# Antibody Fv design against an Lrp/AsnC protein

The target is an Lrp/AsnC ligand binding domain-containing protein from Actinomycetota.

Target sequence: MVQAYILIQTEVGKAAAVAAEIAGSPGVLSAEDVTGPYDVIVRAEAENVDQLGKMVTSRIQETEGITRTLTCPVVHL

Starting Fv, numbered sequentially along each chain: VH: QVQLQQSGPELVKPGASVKISCKASGYDFIKYWLSWVKQRPGEGPEWIGRILPEYGITSSTGKFKDKATLTADKSSNTAYIHLSSLTSEDSAVYFCARIDKNFSLDYWGQGTTLTVSS VL: DIQMTQSPASLSASVGEAVTITCRLSENTDRYVAWYQQKQGKSPQLLVYRASNLDEGVPSRFSGSGSGTQFSLKINSLQPEDFGTYYCQHAWGSHYTFGGGTKLEIK

Computed backbone of the complex, before any changes:
């Protein structure tokens, strides 16, 4: 299993709706609307990096109201 | 206790439209995705789509994109599926089902039989 | 694009026997697979979620397993009330796909 944080910027006023929609995707552990330079922080898991990448590119990016994403894979240094 | 109560059977003519309702009780209706499933006689279930009532967000398979419209009324805790341009292929039992936190369909309505007949 | 192939399509077994139903996905994916039982004229009922977790109230003779592309439902010591049709179902992204079903007849 691999995990990542996905930082999401949304259109004005859409953070809560985007968080709720993203939370409905298998593999999403949490999706919370936040303050700061990003509007939603998603914690996600997948079996491997390829599955994580597929989740980000095909599923999360299909959500209306998202303007930018930044994917931060969890590392163990 | 979670319950999903659907509207009664429908007998309609080809080319007509129909609206099937699913009234929810026993849980926070607007916070859960609610899905619709089609099952023709002798066949397995076929997933149509889902709605999140809080925001009216929907998704559906491409097969049903032009056939089915999903809506919800937050004040009455009722979800609807609107089926248009009906043909005999639309004759089936239609179920509503709640998507739980494990991404499974944990509670189902009793089903609504739609018969499209000339 | 993920296809689900469920086998066998029908199965006949005696009370007390064990049976296994399988569901194969066209691609290696996550373990968001569920199993349902449907009695004739009734709505499906959830048995197993996330491949291997029994839903509350489901008898322990039911078990789910699998990962990657192959998932199974096993029923140990069949009871008369286990007659019905069984469906696997996969969730990915915002979409759900059902298997074709397995009709279980008990003698």
């Amino acid at each position: 299993m691999v995990q990542a944080y996905i930082l999401i910027q949304t259109e004005v006023g859409k953070a809560a709706a985007v968080a709720a929609e993203i939370a409905g995707s298998p593999g999403v552990l949490s999706a919370e609307d936040v303050t700061g330079p990003y509007d939603v922080i998603v914690r996600a898991e997948a079996e491997n990096v390829d599955q994580l990448g597929k989740m980000v590119t095909s599923r999360i990016q299909e959500t209306e109201g998202i303007t930018r994403t930044l994917t931060c894979p969890v590392v163990h240094l | 206790q979670v319950q999903l109560q659907q509207s009664g059977p429908e007998l309609v003519k080809p080319g007509a439209s129909v609206k099937i309702s699913c009234k929810a009780s026993g849980y926070d209706f607007i916070k859960y995705w609610l899905s619709w499933v089609k099952q023709r006689p002798g066949e397995g279930p076929e997933w149509i789509g889902r709605i999140l009532p809080e925001y009216g967000i929907t998704s559906s398979t491409g097969k049903f994109k032009d056939k089915a419209t999903l809506t919800a009324d937050k004040s009455s805790n009722t979800a609807y599926i609107h089926l248009s341009s009906l043909t005999s292929e639309d004759s089936a039992v239609y179920f509503c089902a709640r998507i739980d936190k494990n991404f499974s369909l944990d509670y189902w309505g009793q089903g609504t039989t739609l018969t499209v007949s000339s | 694009d993920i296809q689900m192939t469920q086998s066998p399509a029908s199965l006949s077994a005696s009370v007390g026997e064990a049976v296994t139903i399988t569901c194969r996905l066209s691609e290696n994916t996550d373990r968001y697979v569920a199993w349902y039982q449907q009695k004739q004229g009734k709505s499906p009922q959830l048995l197993v979620y996330r491949a291997s977790n029994l839903d509350e109230g489901v008898p322990s003779r039911f078990s789910g397993s699998g990962s990657g592309t192959q998932f199974s439902l096993k029923i140990n010591s069949l009871q008369p009330e286990d007659f019905g049709t069984y469906y696997c179902q996969h969730a990915w992204g915002s979409h759900y796909t059902f298997g074709g079903g397995t009709k279980l007849e008990i003698k």

Every structure and every effect on binding described here comes from computation, not from experiment.

## Trial 1: heavy-chain I57L/F103R, light-chain R31N

Heavy-chain I57L/F103R with light-chain R31N ranks far worse than the starting design, which serves as the baseline. Heavy-chain F103 (CDR-H3) originally lies against target G24, S25 and P26, and heavy-chain I57 (CDR-H2) against target A17 and E21. Light-chain R31 (CDR-L1) only grazes target E47. The variant cannot be placed reliably. Arginine may suit the small, uncharged patch around target P26 poorly, but the substitutions are not tested separately.

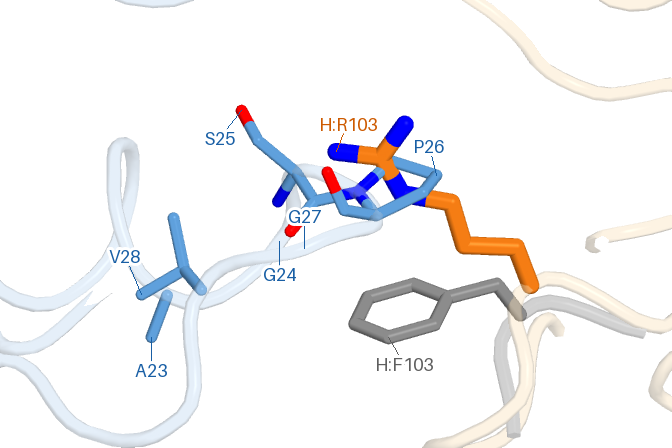
Heavy-chain F103R laid onto the baseline pose near target G24, S25 and P26, with the old side chain gray, the new one orange and target residues blue. Throughout, dashed lines are the polar contacts of just the one model drawn; the description keeps to bonds found in a majority of the models.

## Trial 2: light-chain D55E/S94D

Light-chain D55E/S94D leaves predicted binding about the same, and the baseline stays. Position 55 (CDR-L2) makes no stable target contact with either acid. Position 94 (CDR-L3) goes from no stable contact to brushing target R59. Light-chain D30 gains a hydrogen bond to the target E47 backbone, with no evident benefit.

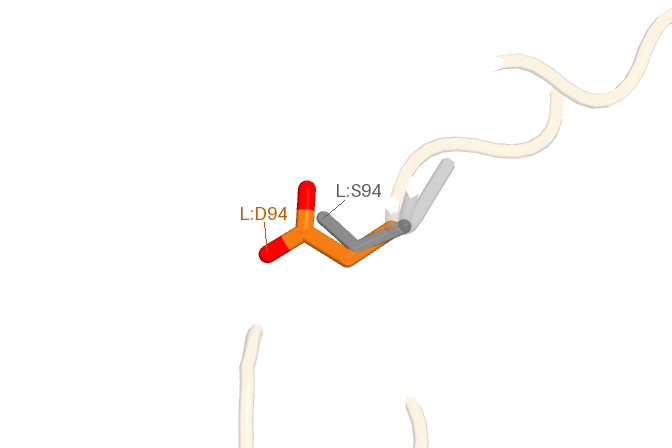
Light-chain S94D, with no target residue close enough to be drawn.

## Trial 3: heavy-chain W33F, light-chain R31S/D55E

With heavy-chain W33F and light-chain R31S/D55E, the ranking is essentially unchanged, so none is kept. The smaller ring at heavy-chain 33 (CDR-H1) holds on to target G24 but loses E21, and heavy-chain Y55 loses target A17. Light-chain S31 hydrogen-bonds to target E47, light-chain D30 settles against target E47 and Q51, and light-chain E55 remains unengaged. Gains and losses may cancel.

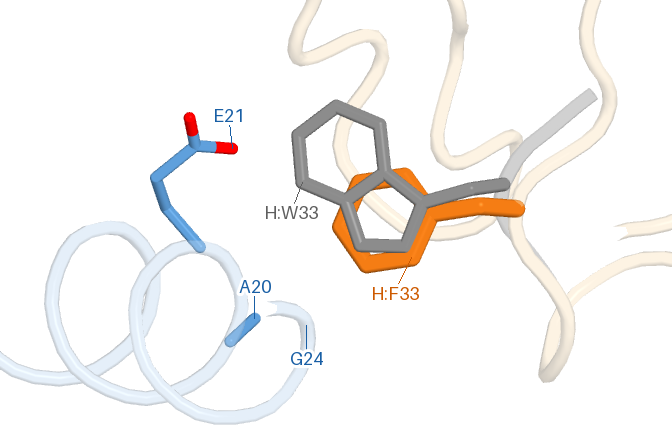
Heavy-chain W33F beside target A20, E21 and G24.

## Trial 4: heavy-chain Y55S, light-chain G93D

Heavy-chain Y55S with light-chain G93D is predicted to diminish binding sharply and is discarded. In the baseline, heavy-chain Y55 (CDR-H2) covers target A16, A17 and A20, a nonpolar helix face that serine is probably too small to shield. Light-chain G93 (CDR-L3) skims target G24 to P26 and R59, where aspartate would add bulk and charge. No dependable pose emerges, and either substitution could be responsible.

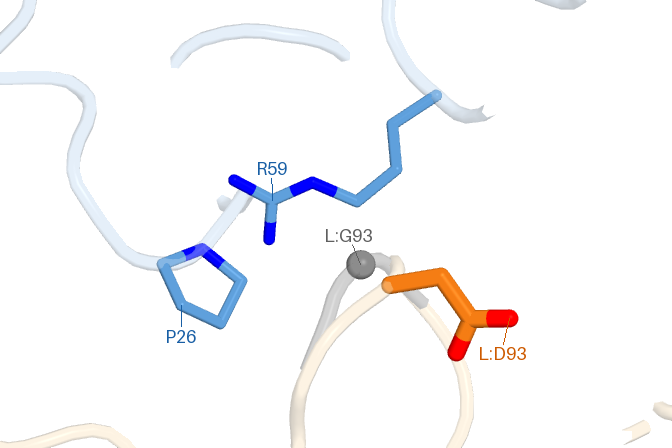
Light-chain G93D near target P26 and R59.

## Trial 5: heavy-chain R50Q/L52I

Under heavy-chain R50Q/L52I, both in CDR-H2, the modelled interface deteriorates severely, and the baseline is retained. R50 originally hydrogen-bonds to the target G24 backbone, while L52 rests on target A20. Shorter glutamine may not reach, and isoleucine's branching may alter the fit against the helix, but the variant's pose is too uncertain to tell.

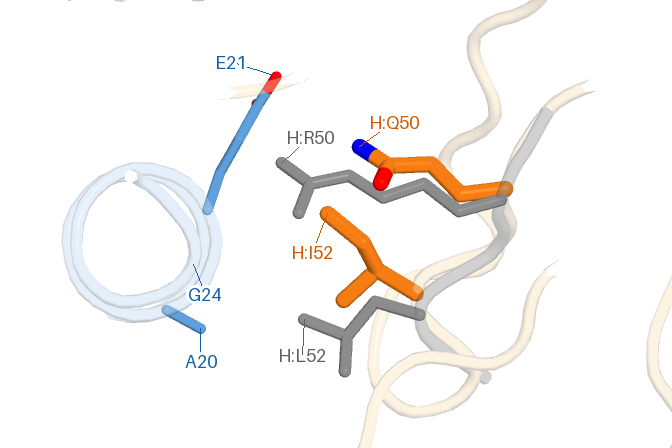
Heavy-chain R50Q/L52I laid onto the baseline pose beside target A20, E21 and G24.

## Trial 6: light-chain R31S/G93L/S94D

Light-chain R31S/G93L/S94D is predicted to boost binding and becomes the baseline. Leucine at 93 reaches target M55 and S58, giving nonpolar contact with a helix that glycine only skimmed. S31 hydrogen-bonds to target E47, and light-chain D30 to that residue's backbone. Like charges also draw close: light-chain D94 to target E62, and heavy-chain R50 to target R59. R31S and S94D each appeared in a neutral trial, which suggests leucine matters, though G93L is not tested alone.

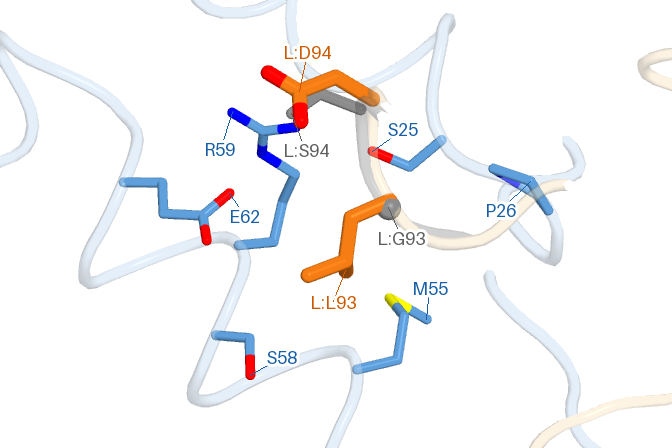
Light-chain G93L/S94D near target M55, S58, R59 and E62.

## Trial 7: light-chain L93F

Light-chain L93F ranks much worse, so leucine stays. Phenylalanine keeps target M55 and S58 and adds R59, and light-chain D94 no longer sits near target E62. However, neighboring light-chain W92 loses target M55. The larger, rigid ring probably disturbs how CDR-L3 sits on this helix.

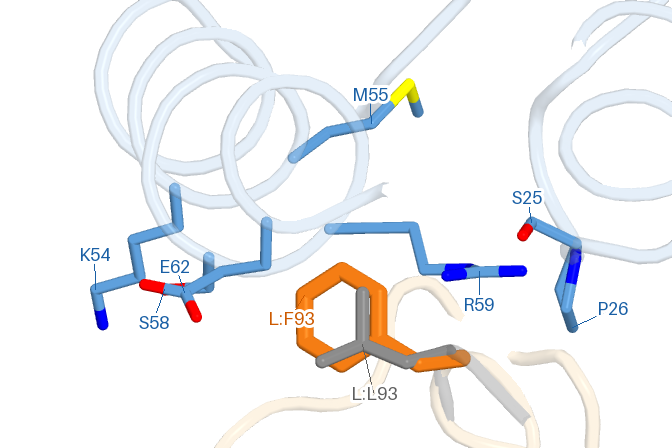
Light-chain L93F beside target M55, S58 and R59.

## Trial 8: heavy-chain G56A, light-chain H95W

With heavy-chain G56A and light-chain H95W, the modelled interface improves, and both enter the baseline. Tryptophan at light-chain 95 (CDR-L3) leans on target E62, where histidine made no stable contact, and the like-charge approach of light-chain D94 to that glutamate disappears. Heavy-chain 56 (CDR-H2) stays off the target with either residue. The broad indole offers a plausible explanation, but alanine could also help by stiffening its loop.

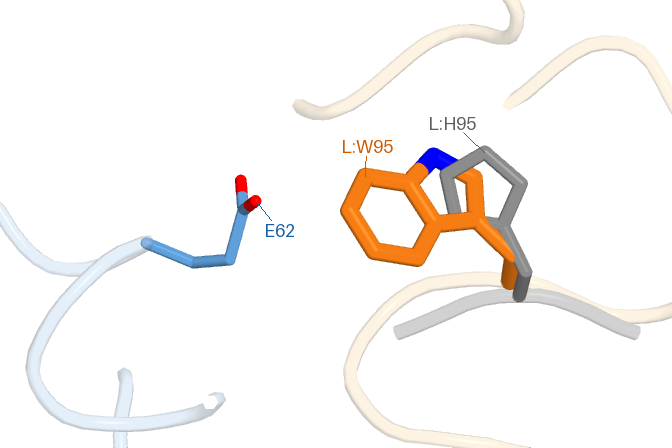
Light-chain H95W beside target E62.

## Trial 9: heavy-chain F103V, light-chain Y32F/D94I

Combining heavy-chain F103V with light-chain Y32F/D94I is predicted to diminish binding greatly, and the set is dropped. Valine at heavy-chain 103 keeps target P26 but loses G24 and S25. Light-chain F32 (CDR-L1) still meets target P26 and G27, but lacks the hydroxyl that bonded to the G27 backbone. Light-chain I94 gives up the salt bridge that aspartate now makes with target R59, though it also removes a like charge near target E21. Elsewhere, light-chain W92 loses target K54. Any of these losses may contribute.

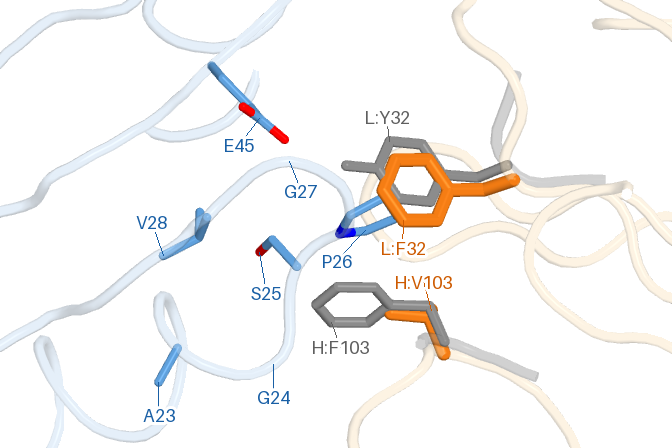
Heavy-chain F103V and light-chain Y32F around target G24, S25, P26 and G27.

## Trial 10: light-chain D30R/L93V

Light-chain D30R/L93V ranks far worse and is not adopted. In the baseline, D30 (CDR-L1) lies against target A46 and E47 and hydrogen-bonds to the E47 backbone, while L93 contacts target S58 and R59. Arginine looks attractive beside a glutamate, but it cannot accept a backbone hydrogen bond as aspartate can, and valine has less reach than leucine. Without a trustworthy pose, both explanations remain conjecture.

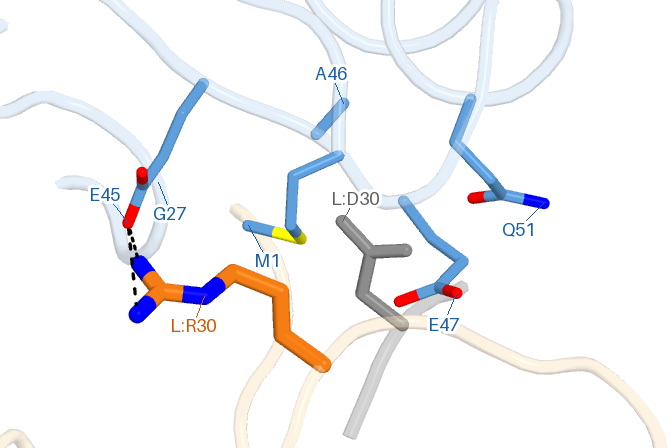
Light-chain D30R near target E45, A46, E47 and Q51.

## Trial 11: heavy-chain Y55E/F103L, light-chain A91L

Heavy-chain Y55E/F103L with light-chain A91L makes the modelled interface deteriorate drastically, so the baseline stands. The heavy chain loses the ring covering the target's alanines and the ring covering target G24 to P26. Light-chain A91 (CDR-L3), which just brushes target P26, becomes bulkier. The variant finds no reliable placement. Glutamate seems a poor match for an alanine surface, although its effect is not isolated.

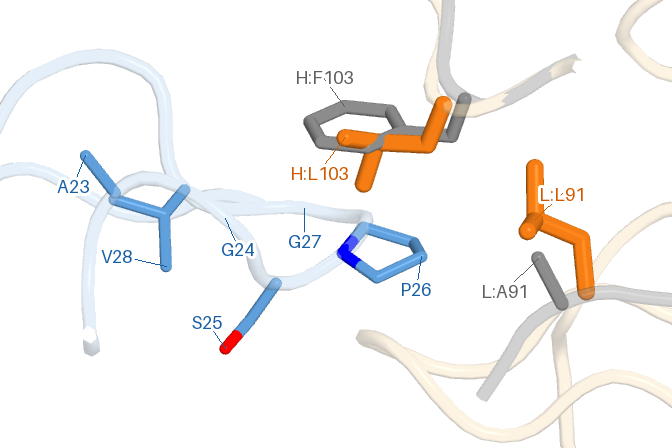
Heavy-chain F103L and light-chain A91L laid onto the baseline pose near target G24, S25 and P26.

## Trial 12: heavy-chain I57L, light-chain S31R/L93F

Heavy-chain I57L plus light-chain S31R/L93F is predicted to diminish binding substantially and is set aside. Heavy-chain L57 trades target A17 for A20 while keeping E21, which heavy-chain W33 loses. Light-chain R31 forfeits serine's hydrogen bond to target E47 and forms no stable salt bridge in return. With light-chain F93, light-chain W92 again loses target M55, and light-chain W95 leaves target E62. Given trial 7, phenylalanine could account for much of the decline.

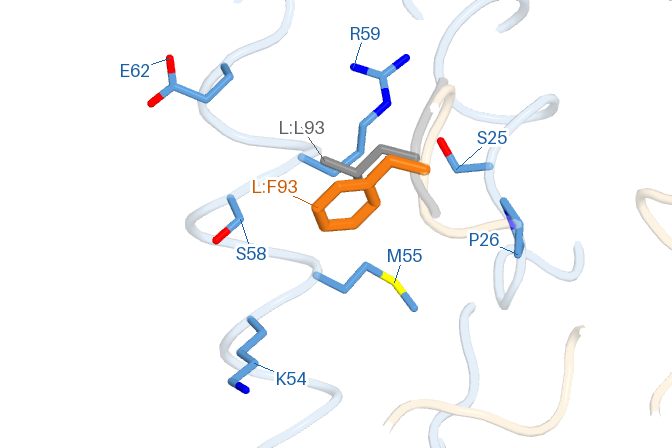
Light-chain L93F among target M55, S58, R59 and E62.

## Trial 13: light-chain T29V

Light-chain T29V ranks better and is carried into the baseline. This CDR-L1 position hardly engages the target: threonine grazes Q51 and K54, and valine only Q51. Around it, light-chain N28 gains a hydrogen bond to target Q51, light-chain W92 gains contact with that glutamine, and light-chain D94 hydrogen-bonds to target S25. Heavy-chain W33 and R50 lose target G24, and light-chain D30 loses target A46. Replacing a hydroxyl with a methyl probably acts indirectly, by reseating the loop.

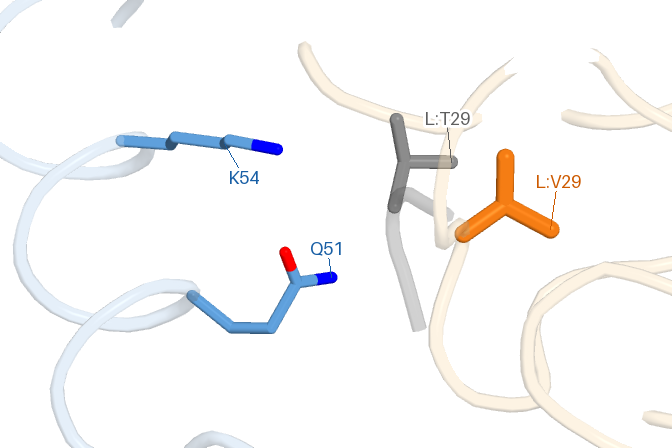
Light-chain T29V near target Q51 and K54.

## Trial 14: light-chain N28T

The modelled interface deteriorates markedly with light-chain N28T, and asparagine is kept. Threonine preserves this CDR-L1 residue's backbone hydrogen bond to target Q51, but loses the side-chain bonds to target E47 and Q51. Light-chain D30 also lets go of target Q51, and light-chain W92 of target M55. Heavy-chain W33 and R50 regain target G24 without compensating. Asparagine's longer amide, both donor and acceptor, appears to hold this polar network together.

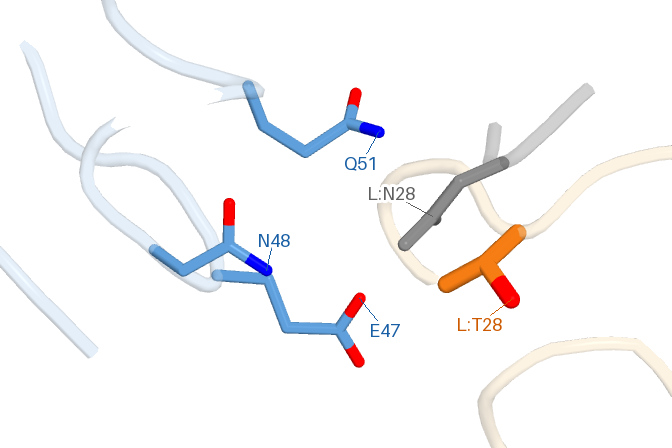
Light-chain N28T beside target E47, N48 and Q51.

## Trial 15: light-chain V29S/Y32R

Light-chain V29S/Y32R is predicted to diminish binding strongly, leaving the baseline in place. R32 keeps target P26 and forms a salt bridge with target E45, but loses tyrosine's hydrogen bond to the target G27 backbone. S29 only skims target E47 and Q51. Light-chain N28 loses its side-chain bonds to both, although light-chain W92 gains a hydrogen bond to target Q51. Either substitution may unsettle CDR-L1 by more than the new bonds repay.

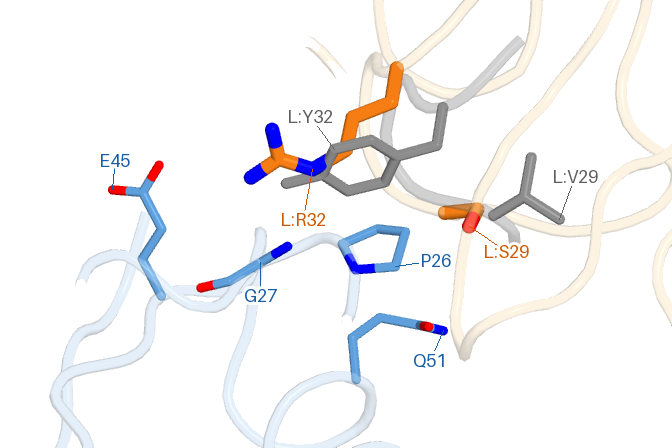
Light-chain V29S/Y32R near target P26, G27, E45 and Q51.

## Trial 16: light-chain D30I

Light-chain D30I ranks far worse, so aspartate remains. Isoleucine removes the like charge beside target E47 and lies against target M1, E45 and A46 instead. It cannot reproduce aspartate's hydrogen bonds to target Q51 and the E47 backbone, and light-chain N28 loses its hold on Q51 too. Those bonds seem to outweigh the repulsion, which also fits the result with arginine in trial 10.

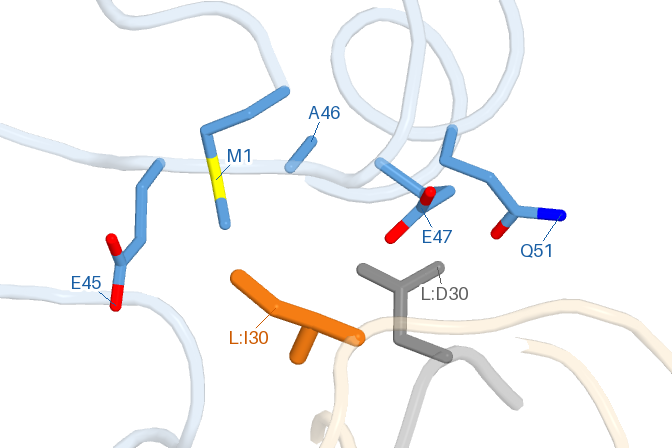
Light-chain D30I among target M1, E45, A46, E47 and Q51.

## Trial 17: heavy-chain I57R, light-chain A91Y/D94R

Heavy-chain I57R with light-chain A91Y/D94R ranks worse and is not kept. Heavy-chain R57 replaces simple contact with target E21 by salt bridges to target E21 and E64. Light-chain Y91 rests on target P26, and light-chain R50 pairs with target E45. Light-chain R94 pairs with target E62, but loses the hydrogen bond to target S25 and puts a positive charge beside target R59, aspartate's former partner. That reversal may outweigh the gains, though the contacts do not settle it.

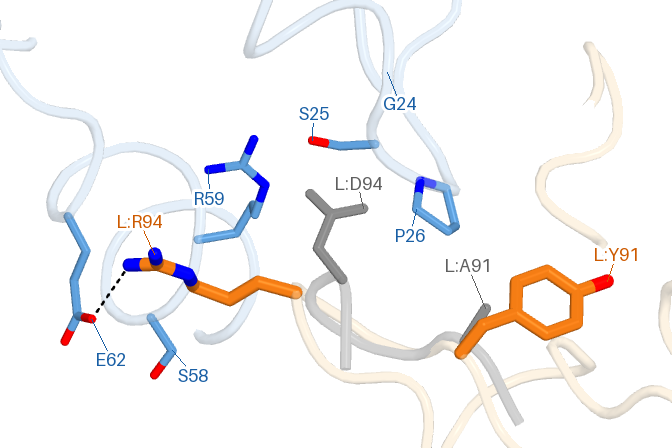
Light-chain A91Y/D94R near target S25, P26, R59 and E62.

## The resulting design

The best design is the baseline from trial 13, carrying heavy-chain G56A and light-chain T29V/R31S/G93L/S94D/H95W. It ranks far better than the start, and its interface is predicted with confidence.

Final Fv: VH: QVQLQQSGPELVKPGASVKISCKASGYDFIKYWLSWVKQRPGEGPEWIGRILPEYAITSSTGKFKDKATLTADKSSNTAYIHLSSLTSEDSAVYFCARIDKNFSLDYWGQGTTLTVSS VL: DIQMTQSPASLSASVGEAVTITCRLSENVDSYVAWYQQKQGKSPQLLVYRASNLDEGVPSRFSGSGSGTQFSLKINSLQPEDFGTYYCQHAWLDWYTFGGGTKLEIK

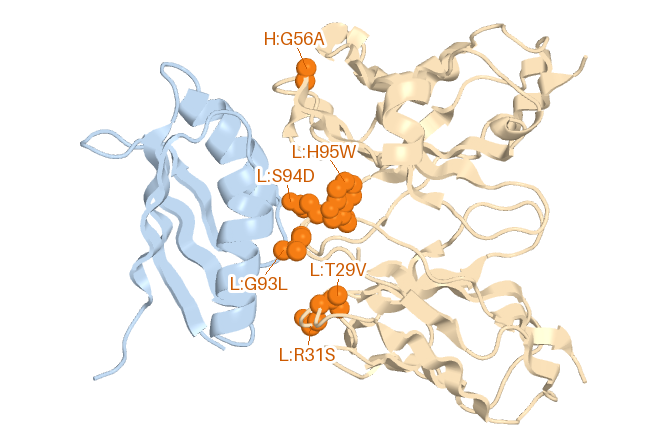
The whole final complex, with the target pale blue, the binder pale orange and side chains that differ from the start as orange spheres.

## What the predictions favor

On the heavy chain, the predictions favor aromatic and nonpolar cover: Y55 over target A16, A17 and A20, L52 on target A20, W33 and I57 against target E21, and F103 over target G24 to P26. Every variant replacing heavy-chain Y55 or F103 ranks far worse, though always alongside other substitutions.

Around target E47 and Q51, they favor short polar side chains. Light-chain N28 and D30 supply hydrogen bonds that threonine and isoleucine, respectively, fail to replace, and valine is preferred to threonine at light-chain 29 between them. Light-chain Y32 adds a ring against target P26 and a hydroxyl for the G27 backbone.

Along the target helix from Q51 to R59, the favored light-chain residues are W92, a medium-sized leucine at 93 and an aspartate at 94 that engages target S25 and R59. Tryptophan at light-chain 95 arrives with an improvement, though its share is uncertain.

The predictions argue against phenylalanine at light-chain 93 and against trading the CDR-L1 hydrogen bonds for nonpolar contact. They also discourage adding arginine merely because a target glutamate is near, since every variant that introduces one ranks worse, even when new salt bridges form.